Engineer: The site on this GIY-YIG domain-containing protein from Pseudomonadota mixes greasy side chains, charged groups and a strand's backbone. How does a minibinder cover the nonpolar parts while satisfying the polar ones?

The target is: MFRYVVYKITFPNGKIYVGKDEGAPGHSLRYFGSWDNALVEKDFTKTDLLDLTLRKQILFESDDKLEIRRKESEFIRILQSNDPAIGYNQTHRKRAAKSPLE

The starting binder is: GKNIVIFYLDTSEIEADNQLKFIQLISKYLEELTKGAGEIIITPYSEEMRKAIEKQIEILKKLEGVEVYDTDSVRDAYEEAIKELENQ

In silico complex, binder last:
């Protein structure tokens, strides 16, 4: 069992959050996630928030923190989870998509 | 081993704008139960869904590779997370 993980959270609207767990205090290999609740809550009604099912998938595991940081960045880039139309990641967050003809 | 771990949590007493925070707080107390899983699912539910959820739990508990926990089975973790939420 590896110490550190890169994971993906899927929200009921299909948007995602990519994160890593590098052994912070209280750390587990299965720590759920550190998304920004304010960003997520904008997409849901209060009724939706009362029974919001979340799925967490482990994408990559390693004992090497540098490898974990590289893989997290890689998955954010590949999955485009920092695009507001796709996910909730804030690192280099893209503005709302414009028409591709502009 | 287990491939999927599912938590069905009765969050009827938690206000809507605290639901996501509660999930983030409780997850650290559930750590040991999630070791070795490739997928973790947290399903909060309201009282009106309770009977449907109980039937779902009975079905899923029969499946190989799936571990299911309800609120009562993680009561200590639930109460610690509630304490943390109230101290926010």
């Amino acid at each position: 069992m590896f110490r550190y993980v890169v994971y993906k959270i899927t929200f009921p609207n299909g948007k995602i959050y990519v994160g890593k767990d590098e052994g912070a205090p209280g750390h587990s290999l299965r720590y759920f996630g550190s998304w920004d609740n304010a960003l997520v809550e904008k997409d849901f009604t209060k009724t939706d928030l009362l029974d919001l099912t979340l799925r967490k998938q482990i994408l990559f595991e390693s004992d090497d923190k540098l490898e974990i940081r590289r893989k997290e960045s890689e998955f954010i880039r590949i999955l485009q989870s920092n695009d507001p139309a796709i996910g909730y990641n804030q690192t280099h967050r893209k503005r709302a998509a414009k028409s591709p003809l502009e | 081993g287990k491939n999927i771990v599912i938590f069905y949590l009765d969050t009827s007493e938690i206000e809507a704008d605290n639901q996501l925070k509660f999930i983030q707080l409780i997850s650290k107390y559930l750590e040991e139960l999630t070791k070795g899983a490739g997928e973790i699912i947290i399903t909060p539910y309201s009282e009106e869904m309770r009977k449907a959820i109980e039937k779902q739990i009975e079905i899923l508990k029969k499946l190989e590779g799936v571990e299911v926990y309800d609120t009562d089975s993680v009561r200590d973790a639930y109460e610690e997370a509630i304490k943390e939420l109230e101290n926010q």

Analyst: It sets a helix against the site and pairs a strand with the target's. Every structure here, and every gain, loss or neutral result, is computed rather than measured.

Engineer: Take A16G. The binder's loop residue Ala16 rests against the target's Lys46 and Leu50.

Analyst: The predicted effect is negative. Glycine only grazes those two and Leu49, so losing the methyl probably costs nonpolar contact and loosens the loop.

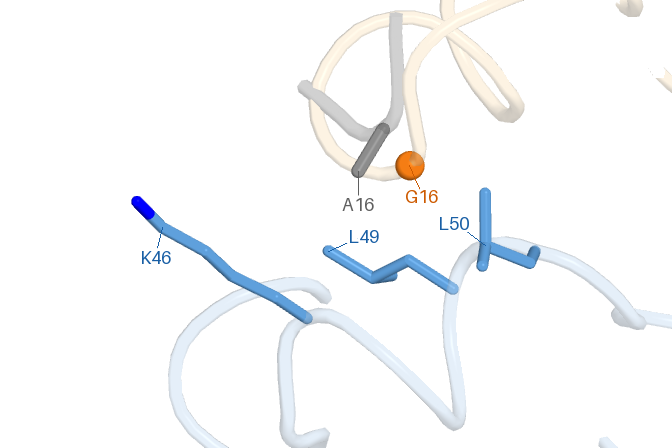
A16G near target Lys46, Leu49 and Leu50, with the old side chain gray, the new one orange and target residues blue. Here and below, any dashes link polar atoms that lie close in one sampled model; the text follows the consensus of the predictions, so the two can differ.

Engineer: What about I23F? In the binder's helix, Ile23 contacts target Phe32 and Leu54.

Analyst: Predicted affinity is about unchanged. The ring keeps Leu54 but loses Phe32, while binder Leu20 picks up Leu54, perhaps an even trade.

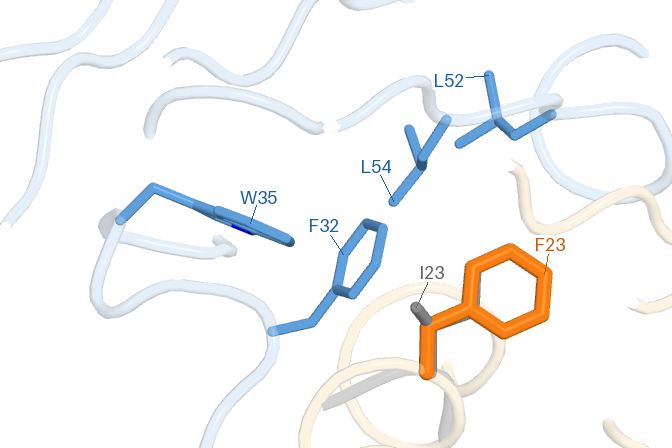
I23F with target Phe32, Trp35, Leu52 and Leu54.

Engineer: And D17N, where the binder's loop aspartate just brushes target Glu41?

Analyst: The predicted effect is neutral. Asparagine skims Glu41 and Lys46, apparently too lightly for the removed charge to matter.

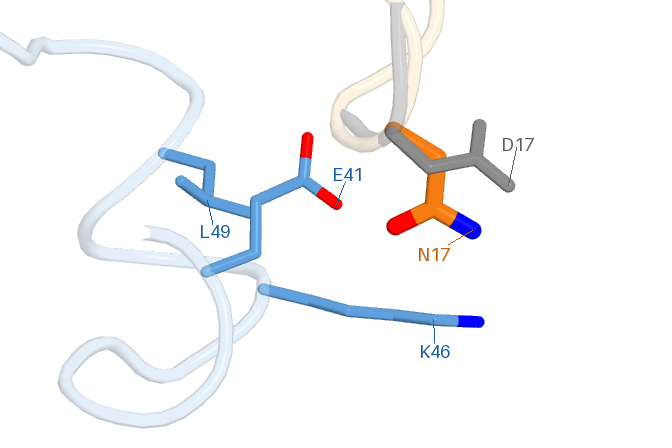
D17N beside target Glu41, Lys46 and Leu49.

Engineer: Next is A16V+I40P. Binder Ala16 meets target Lys46 and Leu50, while the strand residue Ile40 touches target Phe32 and Lys56, pairing backbones with the latter.

Analyst: This is predicted to destabilize the complex severely, and no reliable binding arrangement emerges. Proline lacks the amide hydrogen used in strand pairing, which makes it a suspect, though valine may contribute.

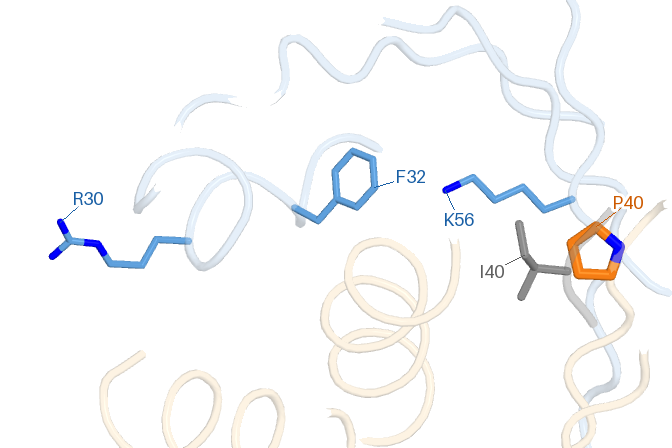
I40P with target Arg30, Phe32 and Lys56.

Engineer: How does L20I fare? The binder's helical Leu20 lies among target Asn37, Val40, Glu41 and Leu52.

Analyst: It is expected to reduce affinity. Isoleucine contacts Trp35, Val40, Leu49 and Leu52, and binder Gln24 loses its hydrogen bond to the Trp35 backbone. Branching nearer the main chain may disturb the helix's fit.

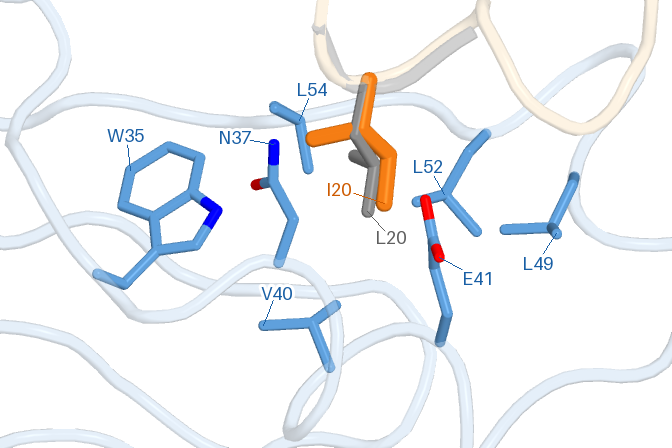
L20I among target Trp35, Asn37, Val40, Glu41, Leu49, Leu52 and Leu54.

Engineer: What of D17E, lengthening the binder aspartate that grazes target Glu41?

Analyst: Predicted binding holds steady. Glutamate also only brushes Glu41, suggesting a peripheral position, although binder Lys28 gains contact with target Leu29.

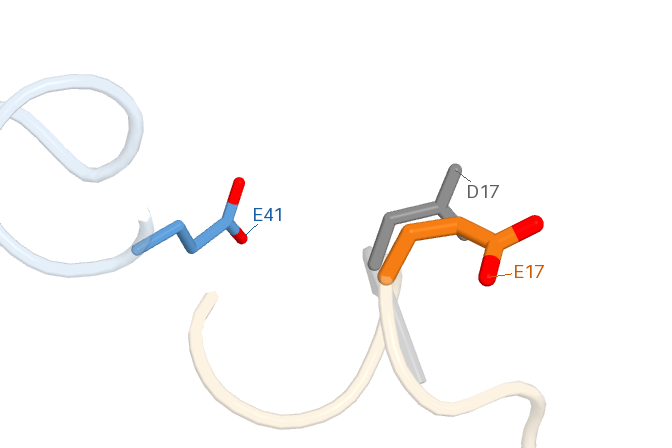
D17E near target Glu41.

Engineer: Consider Q19E+K21R+I23M in the binder's helix. Gln19 leans on target Leu49 and Leu50, Lys21 hardly reaches Asn37, and Ile23 meets Phe32 and Leu54.

Analyst: Predicted affinity decreases sharply, leaving the binder's placement uncertain. A charge beside two leucines could be costly, but the three substitutions cannot be separated.

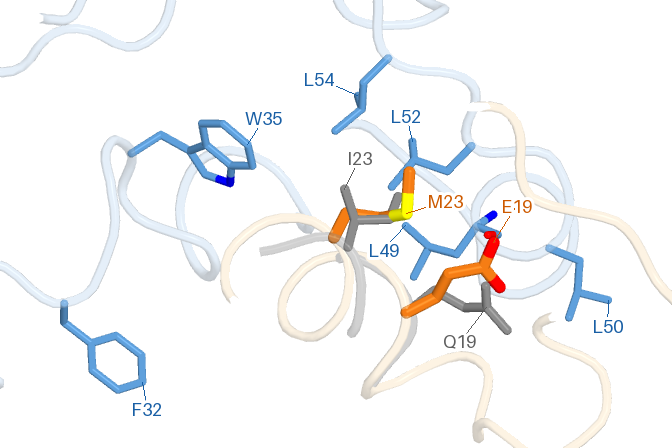
I23M and Q19E with target Phe32, Trp35, Leu49, Leu50, Leu52 and Leu54.

Engineer: And L20F, replacing the binder leucine amid target Asn37, Val40, Glu41 and Leu52?

Analyst: It is predicted to diminish binding. The ring reaches further, to target residues including Phe11, Phe44 and Leu54, but binder Gln19 comes away from Leu49 and Leu50. Taken with the isoleucine result, this suggests that shape counts for more here than added nonpolar contact.

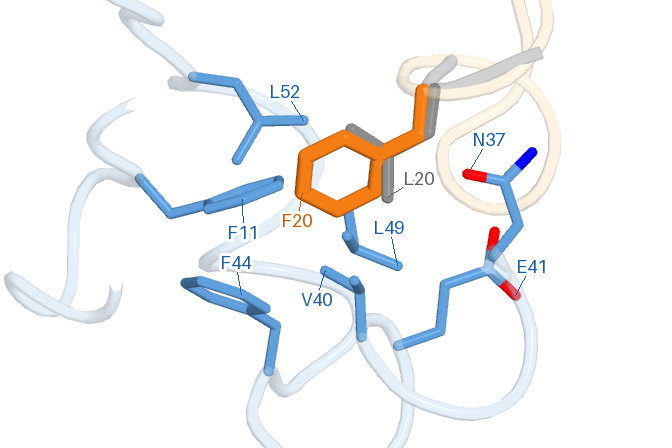
L20F among target Phe11, Asn37, Val40, Glu41, Phe44, Leu49 and Leu52.

Engineer: Now A16W+Q19V. Binder Ala16 touches target Lys46 and Leu50, and Gln19 touches Leu49 and Leu50.

Analyst: The pair is expected to leave affinity much the same. Both keep those partners, and tryptophan adds Leu49. Binder Thr11 and Ser46 gain hydrogen bonds to target Leu50 and Asp51, respectively. Why these extras bring no benefit is unclear.

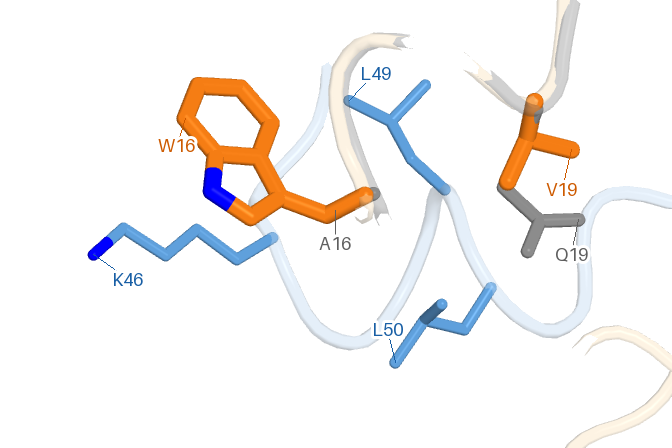
A16W and Q19V with target Lys46, Leu49 and Leu50.

Engineer: What happens with I40L? Binder Ile40 contacts target Phe32 and Lys56 and hydrogen-bonds to the latter's backbone.

Analyst: Predicted affinity decreases. Leucine keeps both Lys56 interactions but loses Phe32, and binder Gln24 loses its bond to the target's Gly33 backbone. Isoleucine's beta branch probably suits both the strand and the neighbouring ring.

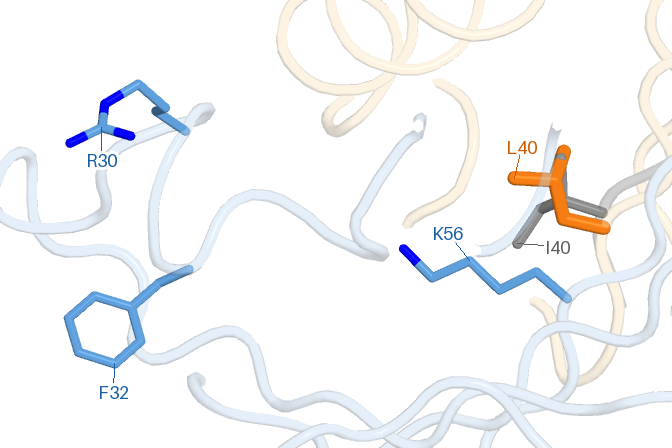
I40L with target Arg30, Phe32 and Lys56.

Engineer: The starting design is still the current lead. What about S46Q, at a binder loop serine with no lasting target contact?

Analyst: The predicted effect is positive, making this the current lead. Glutamine lies against target Leu50, probably because its longer side chain spans a gap that serine cannot.

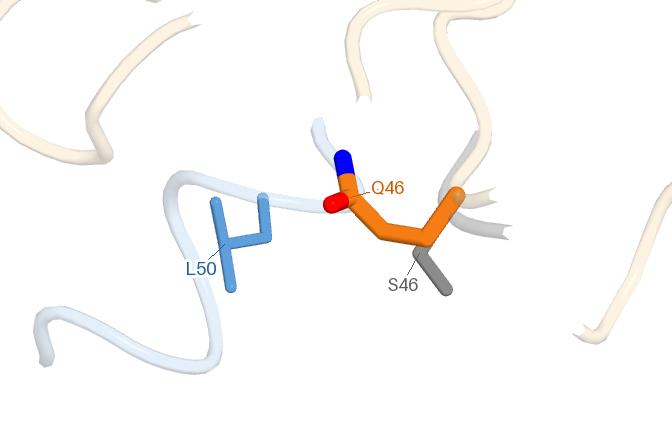
S46Q beside target Leu50.

Engineer: On that design comes Q24F+E31L+I40R. Binder Gln24 rests on target Trp35 and hydrogen-bonds to Asn37 and the Gly33 and Trp35 backbones. Binder Glu31 sits near the like-charged target Asp21, and Ile40 meets Phe32 and Lys56.

Analyst: The combination is expected to reduce affinity greatly, and it yields no trustworthy model of the complex. Phenylalanine cannot make glutamine's side-chain hydrogen bonds, and arginine brings positive charge toward Lys56. Either could outweigh any relief of repulsion, but neither is isolated.

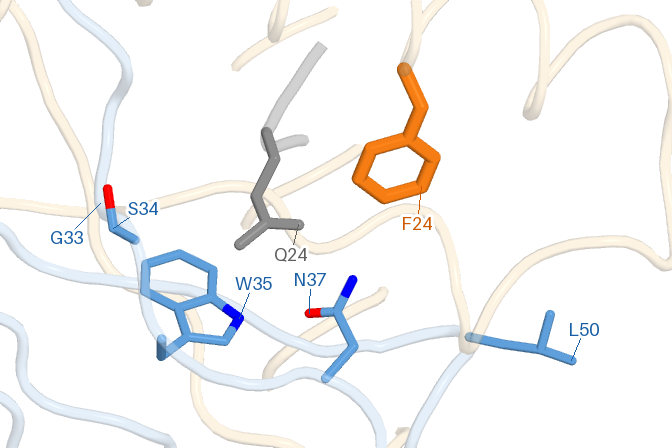
Q24F, laid onto the earlier design's pose, with target Gly33, Ser34, Trp35, Asn37 and Leu50.

Engineer: How about K28L? In the current lead, this binder helix lysine touches target Leu29 and Tyr31.

Analyst: Predicted affinity hardly moves, so lysine stays. Leucine retains only Tyr31, suggesting that either hydrocarbon chain can serve and the charge adds little.

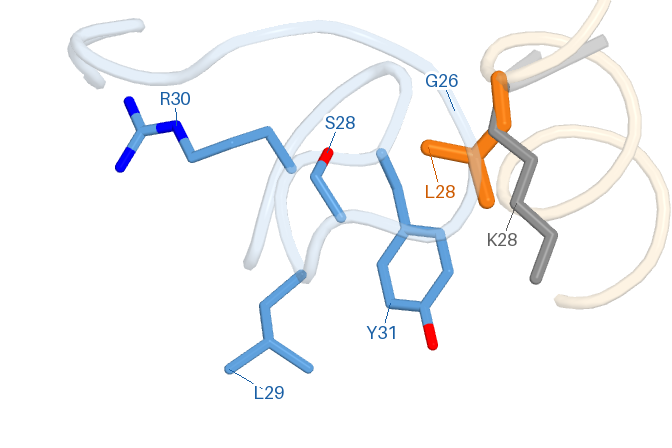
K28L with target Gly26, Ser28, Leu29, Arg30 and Tyr31.

Engineer: And Q46R, replacing the binder glutamine that lies against target Leu50?

Analyst: The predicted effect is neutral, and glutamine is kept. Arginine also reaches Leu50, and binder Pro44 gains contact with target Asp51. Reach seems to matter more than charge.

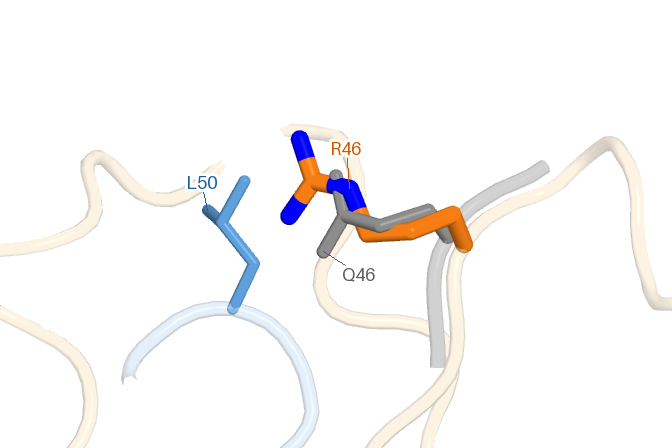
Q46R beside target Leu50.

Engineer: Then N18K+G38K+T43V. Binder Asn18 has no persistent partner, loop residue Gly38 pairs backbones with target Ile58, and strand residue Thr43 skims target Thr53.

Analyst: Together they are predicted to boost binding, and all three enter the current lead. Lys38 keeps the backbone bond and adds a salt bridge to target Glu61. Lys18 has no steady partner, and Val43 still only skims Thr53. The ion pair or valine's preference for strands might help, but the credit belongs to the set.

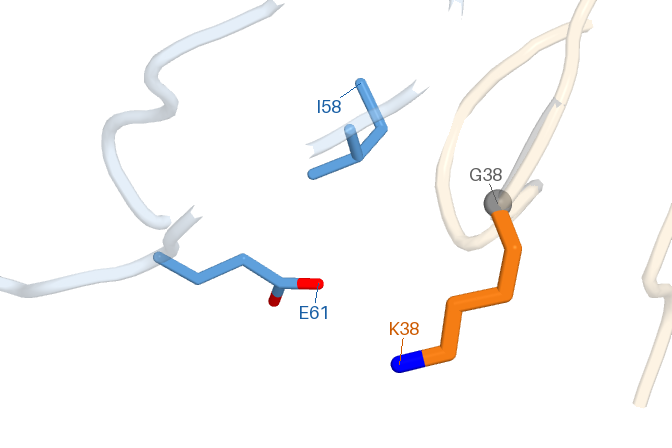
G38K with target Ile58 and Glu61.

Engineer: What does P44V+L63K do? The binder's strand residue Pro44 touches target Leu52, while loop residue Leu63 makes no stable contact.

Analyst: It is predicted to stabilize the complex, so both carry forward. Val44 keeps the Leu52 contact and adds a backbone hydrogen bond to it, plausibly because valine supplies the amide hydrogen that proline lacks. Binder Leu20 trades target Asn37 for Leu49, and Ile23 and Ile41 gain contact with Phe32 and Arg55, respectively. Lys63 has no steady partner, and its share is unknown.

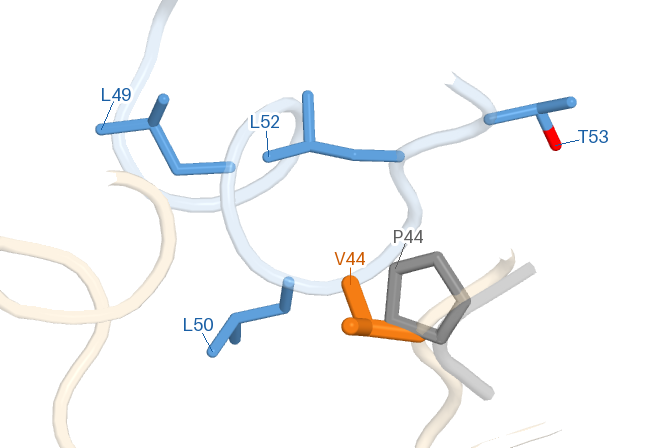
P44V with target Leu49, Leu50, Leu52 and Thr53.

Engineer: Which design comes out best across the rounds?

Analyst: The one carrying N18K+G38K+T43V+P44V+S46Q+L63K. Its predicted affinity increases greatly over the start, and its interface is modelled with confidence. Gln46 now also hydrogen-bonds to the target's Leu50 backbone, but the Lys38 salt bridge is not evident, so that explanation stays tentative.

Its sequence is: GKNIVIFYLDTSEIEADKQLKFIQLISKYLEELTKGAKEIIIVVYQEEMRKAIEKQIEILKKKEGVEVYDTDSVRDAYEEAIKELENQ

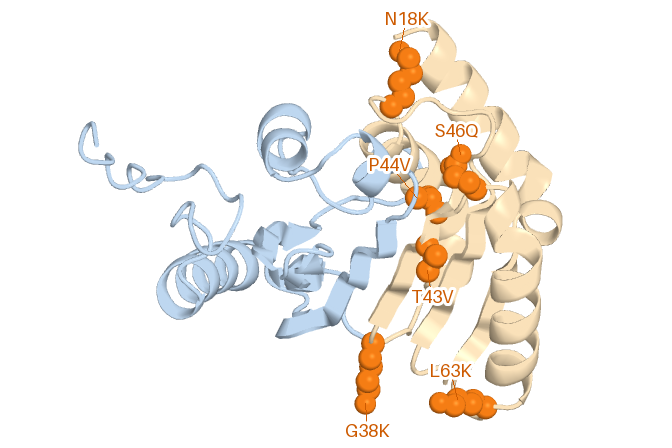
The whole final complex, with the target pale blue, the binder pale orange and side chains that differ from the start as orange spheres.

Engineer: So what does this target want from a binder?

Analyst: The predictions favor a strand whose positions 38, 40, 42 and 44 pair backbones with target Ile58, Lys56, Leu54 and Leu52. Beta-branched nonpolar side chains suit that strand, especially Ile40 against target Phe32, while binder Glu39 offers target Arg55 a salt bridge.

On the helix side, they favor leucine at binder position 20, a sizeable nonpolar residue at 23, and keeping Gln24 for its hydrogen bonds around target Trp35. Binder positions 16, 19 and 46 cover target Leu50, with at least a methyl preferred at 16 and a long side chain at 46. Positions 17 and 28 tolerate the substitutions tried.

They disfavor glycine at 16, isoleucine or phenylalanine at 20, and leucine at 40. Less certainly, since the evidence comes from combined substitutions, they argue against an acid at 19, losing the amide at 24, arginine at 40, and proline wherever the strand needs to donate a hydrogen bond.